The target was a bacterial YbhB/YbcL family Raf kinase inhibitor-like protein: MTEVLDFQSVPVNLGLAGDKPFAKPDEAECWRKDTVRFQSVDPFTVDFKNESPFATDPIEGAKTNGLYEAVVTVRPDAPDDDHHYPYTLTVGGHTVDPEIVVKKDPTQNGN

The starting binder was a nanobody (VHH): QVQLQESGGGLVQAGGSLRLSCTTSGLTSSKTPISWFRQAPGEEREFVGAIYWASGSTDYADSVKGRFTISRDNAKNTFYLQMNSLKTEDTAVYYCAAYAPSEYSPAAYDEYWGQGTQVTVSS

This is the structural model for those sequences.
């Protein structure tokens, strides 16, 4: 009997360079049950297009300890065969379309 | 409140077919799926497949691809799991499930499950 504790906390840094919003990484990779932490010094909205890997949508940053942050967990039923989930990031009224990519957990037996 | 109920389980011979139904109420987000899971005795519950409510896109576990098909009835909140070419290894309780945002869960979602329907595949 072994408990496998390999869930990740995947940071996605959001911001605004001049009038151009960005996500770092702009293709964030995760697997089912990972947490994804969107964070920024600026207010932001993450709005998935047709399919979301999260239950919460849209996702808005809430101010926590001087930063805007949203922590969400990839659902256990999210398609995970290198499945791309494009979203619209809005920061300062400007938009860009980064992605979350859900991949199969390489340690798969720790579901 | 989200409610899910499965039906259509039963005994079927290997190689046969069976169609399960899931009725839903209390709608989830259009950007998240309705899912099928199954659990055999002494095993963990495993993902079978999902259909996104609005887009109609589907996804399947490798063990059932090409044999199982998920569809929906657009006029009703009913989803179907068509199981073809059944094997004894498909014997399990089948559940439909949905996920919704949680006010209190550290995982940021609540899980909703039906009561399950037994599928038994005999050789």
């Amino acid at each position: 009997m072994t408990e496998v504790l390999d869930f990740q906390s995947v940071p996605v840094n959001l911001g605004l360079a001049g009038d151009k919003p960005f996500a770092k990484p702009d293709e964030a990779e995760c697997w089912r049950k990972d947490t994804v932490r969107f964070q920024s010094v600026d207010p932001f909205t993450v709005d998935f297009k047709n399919e979301s890997p999260f239950a919460t949508d849209p996702i808005e940053g809430a101010k926590t300890n001087g930063l805007y942050e949203a922590v969400v967990t990839v659902r256990p039923d999210a398609p995970d065969d290198d499945h791309h989930y494009p979203y619209t990031l809005t920061v300062g009224g400007h938009t860009v379309d980064p992605e979350i990519v859900v991949k199969k957990d390489p340690t798969q037996n720790g579901n | 409140q989200v409610q899910l109920q499965e039906s259509g389980g039963g005994l079927v011979q290997a190689g046969g077919s069976l169609r399960l139904s899931c009725t839903t109420s209390g709608l989830t987000s259009s950007k998240t799926p309705i899912s099928w899971f199954r659990q055999a005795p002494g095993e963990e519950r495993e993902f079978v497949g999902a259909i996104y409510w609005a887009s109609g896109s589907t996804d399947y576990a490798d063990s059932v691809k090409g044999r199982f098909t998920i569809s929906r009835d657009n006029a009703k909140n009913t989803f179907y799991l068509q199981m073809n070419s059944l094997k004894t290894e498909d014997t399990a309780v089948y559940y439909c499930a949905a996920y919704a945002p949680s006010e209190y869960s550290p995982a940021a979602y609540d899980e909703y499950w039906g009561q399950g329907t037994q599928v038994t595949v005999s050789s």

The site centered on two target loop segments, Lys49 to Asp57 and Arg75 to Asp81, and their neighboring strands. The binder met it with all three CDR loops and with framework Phe37 and Phe47. Numbering is sequential along each chain, with no antibody scheme applied. Every structure here, and every gain, loss or tie, was computed rather than measured.

## Candidate 1: position 99

Binder Tyr99, in CDR3, lay against target Arg75, Pro76 and Asp77. Swapping Tyr99 to Gly made the binder far inferior to the starting design in predicted binding. No reliable pose emerged, probably because glycine left nothing to cover that loop.

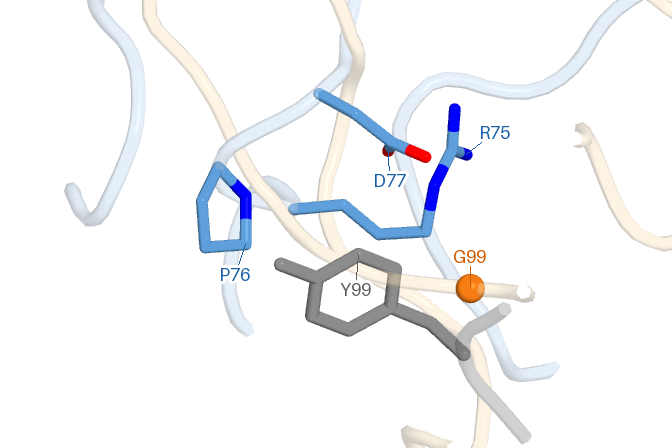
Tyr99 to Gly beside target Arg75, Pro76 and Asp77, with the old side chain gray, the new residue orange and the target blue. In every panel, a dashed line is a polar contact in that particular model; a bond that most other predictions lack is treated as absent in the text.

## Candidate 2: positions 32, 33 and 55

The binder swaps were Thr32 to Glu and Pro33 to His in CDR1, and Ser55 to Lys in CDR2. Thr32 had touched target Arg75, Pro33 had touched Arg75 and Asp77, and Ser55 had grazed Glu51. The modelled variant seemed to bind far less strongly than the starting design. It could not be placed with confidence, and no single swap could be blamed.

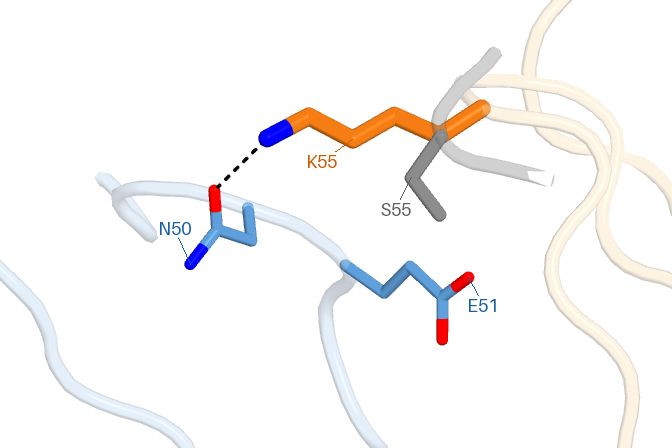
Ser55 to Lys near target Asn50 and Glu51.

## Candidate 3: positions 57, 106 and 109

Ser57 to Asn in CDR2 came with Pro106 to Ser and Tyr109 to Thr in CDR3. Ser57 had hydrogen-bonded to target Glu51, Pro106 had no steady partner, and Tyr109 had rested on target Thr73 and Pro76. The computed call on binding was strongly unfavorable, so the starting design stayed. The pose became uncertain, perhaps through loss of the tyrosine ring, though the swaps were not separated.

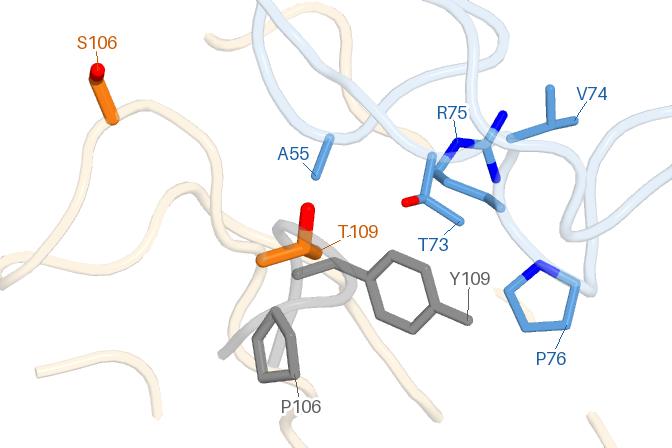
Tyr109 to Thr and Pro106 to Ser, with target Ala55, Thr73 and Pro76.

## Candidate 4: positions 32, 57 and 101

This candidate combined Thr32 to Gly, Ser57 to His and Pro101 to Glu, one in each CDR. The old residues had contacted target Arg75, Glu51 and Ala55, respectively. Together the swaps were predicted to make the binder superior to the starting design, and all three were carried forward.

His57 traded the Glu51 hydrogen bond for one to target His83, and lay against Pro79 and His83. Glu101 met target Thr56, Gly32 only brushed Arg75, and the backbone of binder Tyr99 gained a hydrogen bond to Arg75. A ring that can both pack and hydrogen-bond plausibly suited position 57, but the credit belonged to the set.

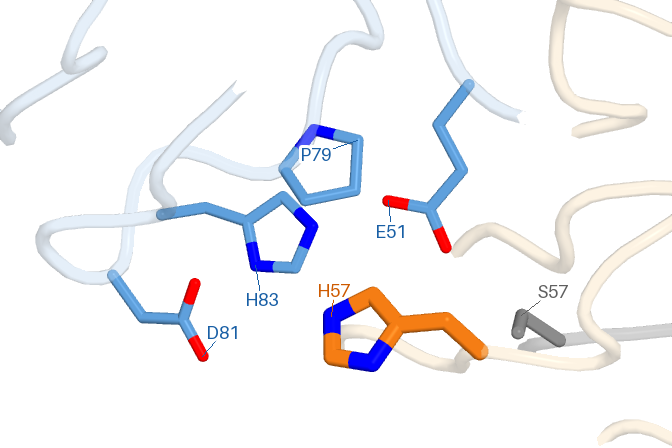
Ser57 to His among target Glu51, Pro79, Asp81 and His83.

## Candidate 5: position 100

Ala100 to Leu enlarged a CDR3 residue that had only grazed target Ala55. The variant appeared, by prediction, to bind more strongly than the best design so far, and Leu100 was kept. Leucine still scarcely reached Ala55, but binder Glu101 now settled against that residue. The benefit may have been indirect, through the shape of CDR3.

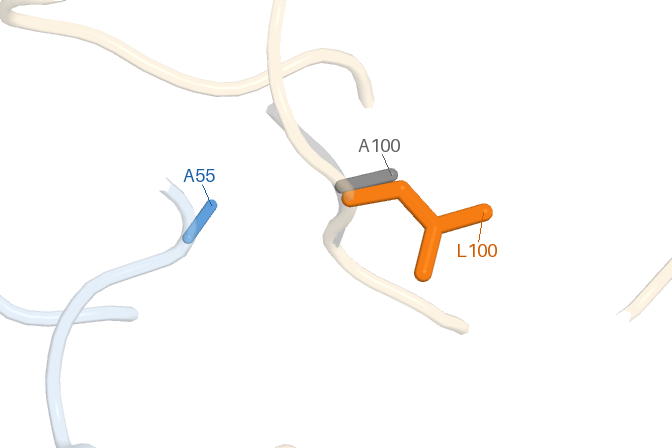
Ala100 to Leu near target Ala55.

## Candidate 6: position 106

Pro106 to Gly changed a CDR3 residue whose backbone by now hydrogen-bonded to target Thr56. The computed effect on binding was neutral, and proline stayed. Gly106 had no lasting contact, and binder Ala107 lost its backbone hydrogen bonds to target Thr73. Binder Ala108 came to rest on Thr73, which may have compensated.

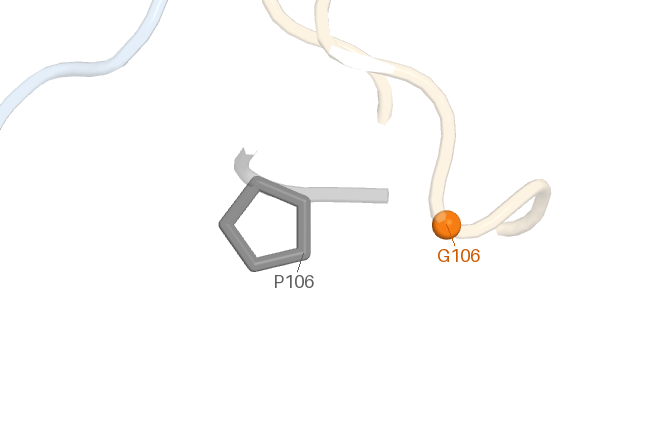
Pro106 to Gly, with no target residue close enough to be drawn.

## Candidate 7: positions 35, 52 and 101

The binder swaps were Ser35 to Asn, Tyr52 to Phe and Glu101 to Phe. Ser35, in CDR1, had hydrogen-bonded to target Asp77, and Tyr52, in CDR2, to target Tyr85 and the Ser52 backbone. Glu101 had touched target Ala55 and Thr56. In predicted binding, the result was far inferior to the best design so far. No dependable pose remained, possibly because two hydrogen-bonding hydroxyls went at once.

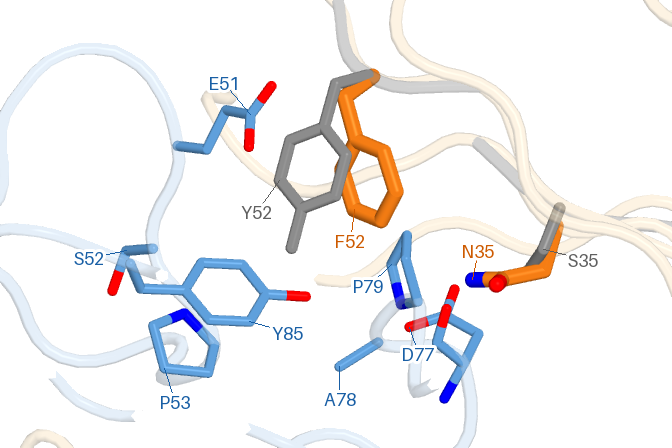
Tyr52 to Phe and Ser35 to Asn, with target Ser52, Asp77, Pro79 and Tyr85.

## Candidate 8: position 52

Tyr52 to Pro removed a binder side chain that, besides its hydrogen bonds, had nestled among target Glu51, Ser52, Pro79 and Tyr85. The modelled variant seemed to bind far less strongly than the best design so far. Proline merely skimmed Glu51. Binder Lys31 also lost its contact with target Asn50 and its backbone bond to Ser52, and binder Ser55 no longer lay against Glu51. The tyrosine probably helped seat both CDR1 and CDR2.

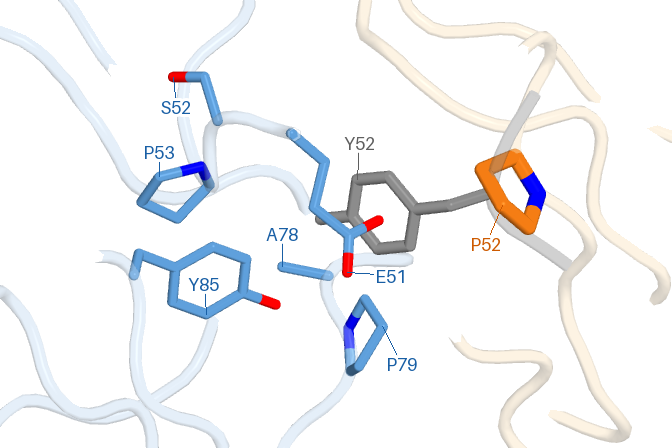
Tyr52 to Pro beside target Glu51, Ser52, Pro79 and Tyr85.

## Candidate 9: positions 35, 107 and 109

The binder received Ser35 to Ala, Ala107 to Val and Tyr109 to His. Ser35 had hydrogen-bonded to target Asp77 and the Ala107 backbone to target Thr73, while Tyr109 had covered Thr73 and Pro76. Against the best design so far, the binding prediction was strongly unfavorable. The variant found no convincing placement. Alanine could not keep serine's hydrogen bond, but either CDR3 swap may also have hurt.

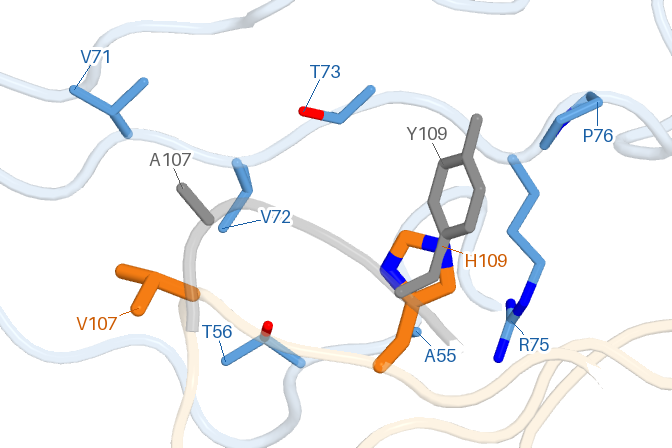
Tyr109 to His and Ala107 to Val, with target Ala55, Thr56, Thr73 and Pro76.

## Candidate 10: positions 31, 55 and 108

Here the swaps were Lys31 to Tyr, Ser55 to Thr and Ala108 to Pro. Lys31, in CDR1, had formed salt bridges with target Asp47 and Asp57, hydrogen-bonded to the Phe48 backbone, and stretched along Phe48 to Glu51. Binder Ser55 by now hydrogen-bonded to target Glu51, while Ala108 made only glancing contacts.

The swaps were predicted to leave binding far inferior to that of the best design so far, with no trustworthy pose. Losing the positive charge between two aspartates was a likely cause, though proline could also have distorted CDR3.

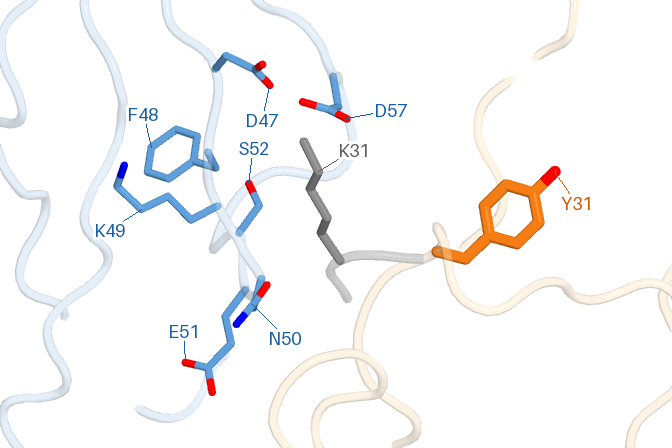
Lys31 to Tyr among target Asp47, Phe48, Glu51 and Asp57.

## Candidate 11: positions 31, 33 and 55

Lys31 to Gly, Pro33 to Asp and Ser55 to Gly replaced the binder's salt-bridging lysine, the proline against target Arg75 and Asp77, and the serine bonded to Glu51. By computation, the variant seemed to bind far less strongly than the best design so far. Its position was unresolved. Removing a positive charge and adding a negative one probably suited this acidic surface poorly.

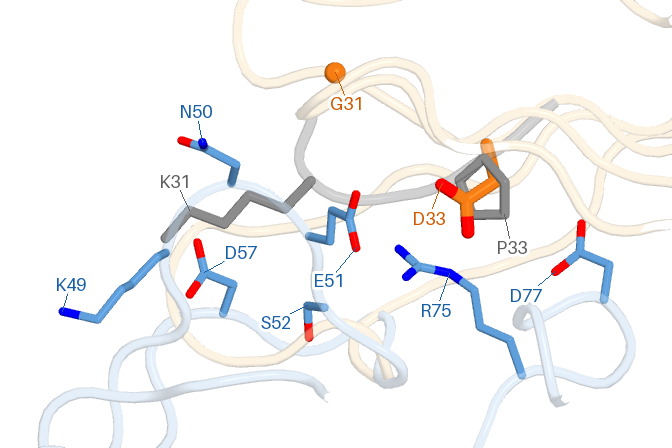
Lys31 to Gly and Pro33 to Asp, with target Glu51, Asp57, Arg75 and Asp77.

## Candidate 12: position 101

Glu101 to Asp shortened the CDR3 side chain lying on target Ala55 and Thr56. The call on predicted binding was neutral, so the best design so far kept glutamate. Aspartate held both contacts and added a hydrogen bond to the target Asp57 backbone. That gain was perhaps offset, since binder Lys31 stopped packing against Asp57 and binder Ala107 lost its bond to the Thr73 backbone.

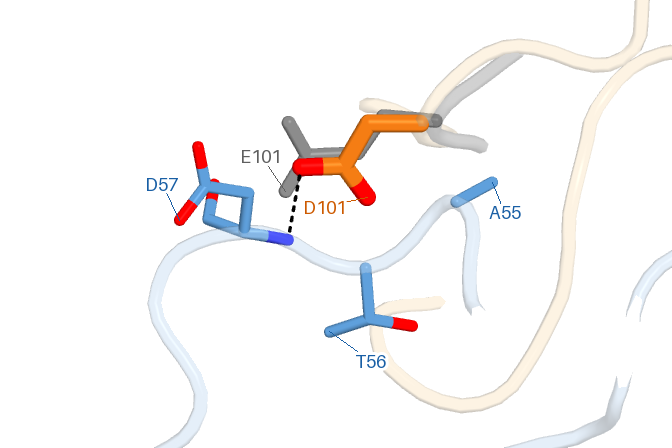
Glu101 to Asp beside target Ala55, Thr56 and Asp57.

## Candidate 13: position 99

Tyr99 to Arg replaced the binder ring covering target Arg75, Pro76 and Asp77. The swap made the binder far inferior to the best design so far in modelled binding. No secure pose was found, although arginine might have paired with Asp77. Since glycine had also fared badly, the position probably needed a broad, uncharged ring.

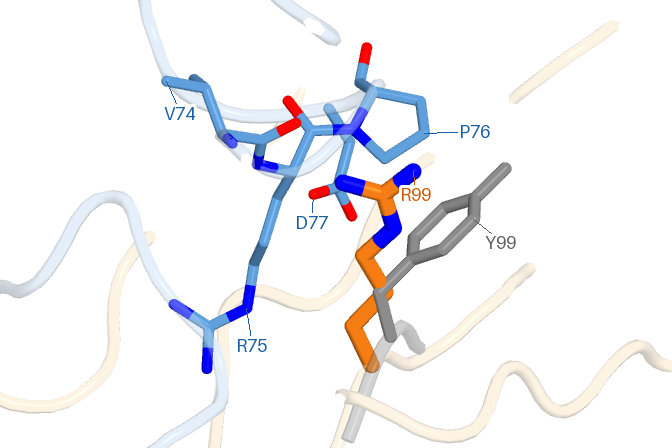
Tyr99 to Arg beside target Val74, Arg75, Pro76 and Asp77.

## Candidate 14: position 59

Asp59 to Arg reversed a charge in CDR2. The aspartate had formed a salt bridge with target Arg32, touched Pro79 and hydrogen-bonded to the Asp80 backbone, but it also sat near the negative charges of Asp80 and Asp81. The variant was predicted to bind far less strongly than the best design so far and could not be reliably placed. Pairing with Arg32 apparently mattered more than relieving repulsion, or arginine was too bulky.

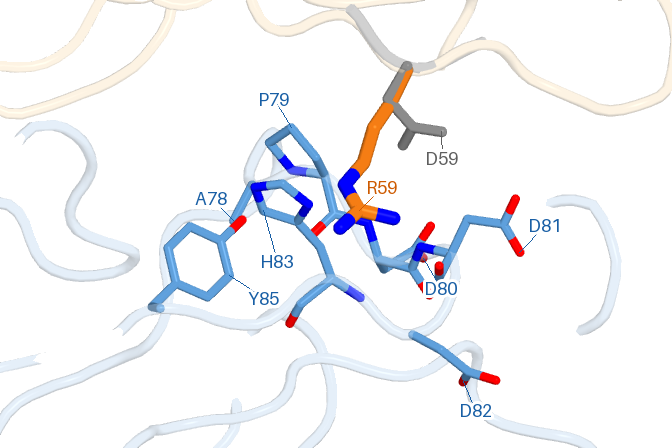
Asp59 to Arg near target Pro79, Asp80, Asp81 and His83.

## Candidate 15: position 109

Tyr109 to Val shrank the CDR3 residue resting on target Thr73 and Pro76. The computed call on binding was unfavorable relative to the best design so far. Valine touched target Ala55 instead, and binder Ala107 lost its backbone bonds to Thr73. The longer ring likely helped hold CDR3 against that strand.

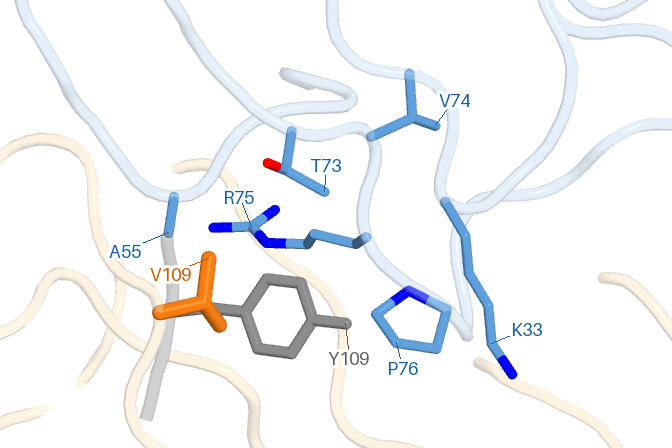
Tyr109 to Val, with target Ala55, Thr73 and Pro76.

## Candidate 16: position 35

Ser35 to Asn, now on its own, altered the binder residue hydrogen-bonded to target Asp77. It left predicted binding far inferior to that of the best design so far, and no clear pose emerged. Asparagine can also donate hydrogen bonds, so size or geometry was the likely problem where binder Pro33, Phe37, Phe47 and Tyr99 already surrounded Asp77. This swap alone could have accounted for the outcome of candidate 7.

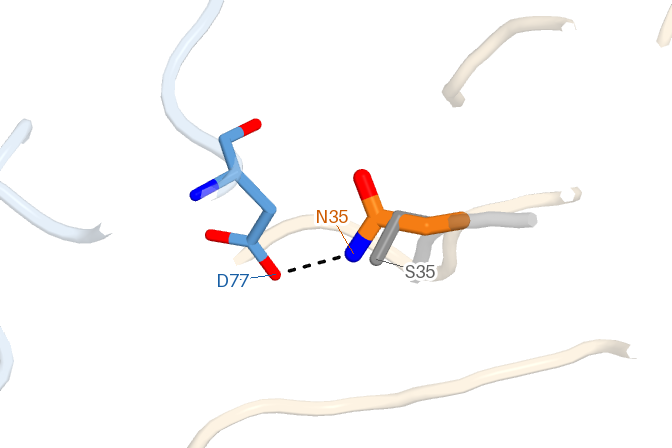
Ser35 to Asn beside target Asp77.

## The final design

The overall best was candidate 5, carrying Thr32 to Gly, Ser57 to His, Ala100 to Leu and Pro101 to Glu: QVQLQESGGGLVQAGGSLRLSCTTSGLTSSKGPISWFRQAPGEEREFVGAIYWASGHTDYADSVKGRFTISRDNAKNTFYLQMNSLKTEDTAVYYCAAYLESEYSPAAYDEYWGQGTQVTVSS

It was predicted to bind far better than the starting design, with moderate confidence in the modelled interface.

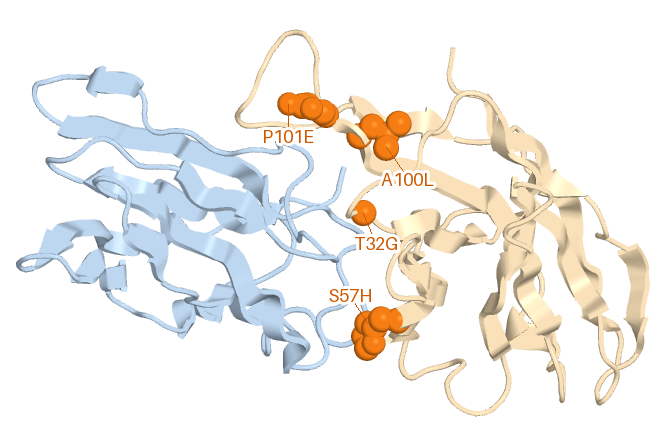
The final complex, with the target pale blue, the binder pale orange and the side chains that differ from the start as orange spheres.

The predictions favored a binder that enclosed target Asp77 with a small hydroxyl at position 35, an aromatic ring at 99, Pro33 and the framework phenylalanines. They favored tyrosine at 52, reaching target Ser52 and Tyr85, and at 109, over Thr73 and Pro76. Charges were best matched locally, with an acid at 59 for target Arg32 and a lysine at 31 for Asp47 and Asp57, although Lys31 and Pro33 were only ever changed alongside other residues.

Around that core, the predictions favored leucine at 100 and, as a set, Gly32, His57 and Glu101, with aspartate serving about as well at 101. They argued against enlarging Ser35, reversing the charge at 59, or trading the interface tyrosines for small or charged side chains.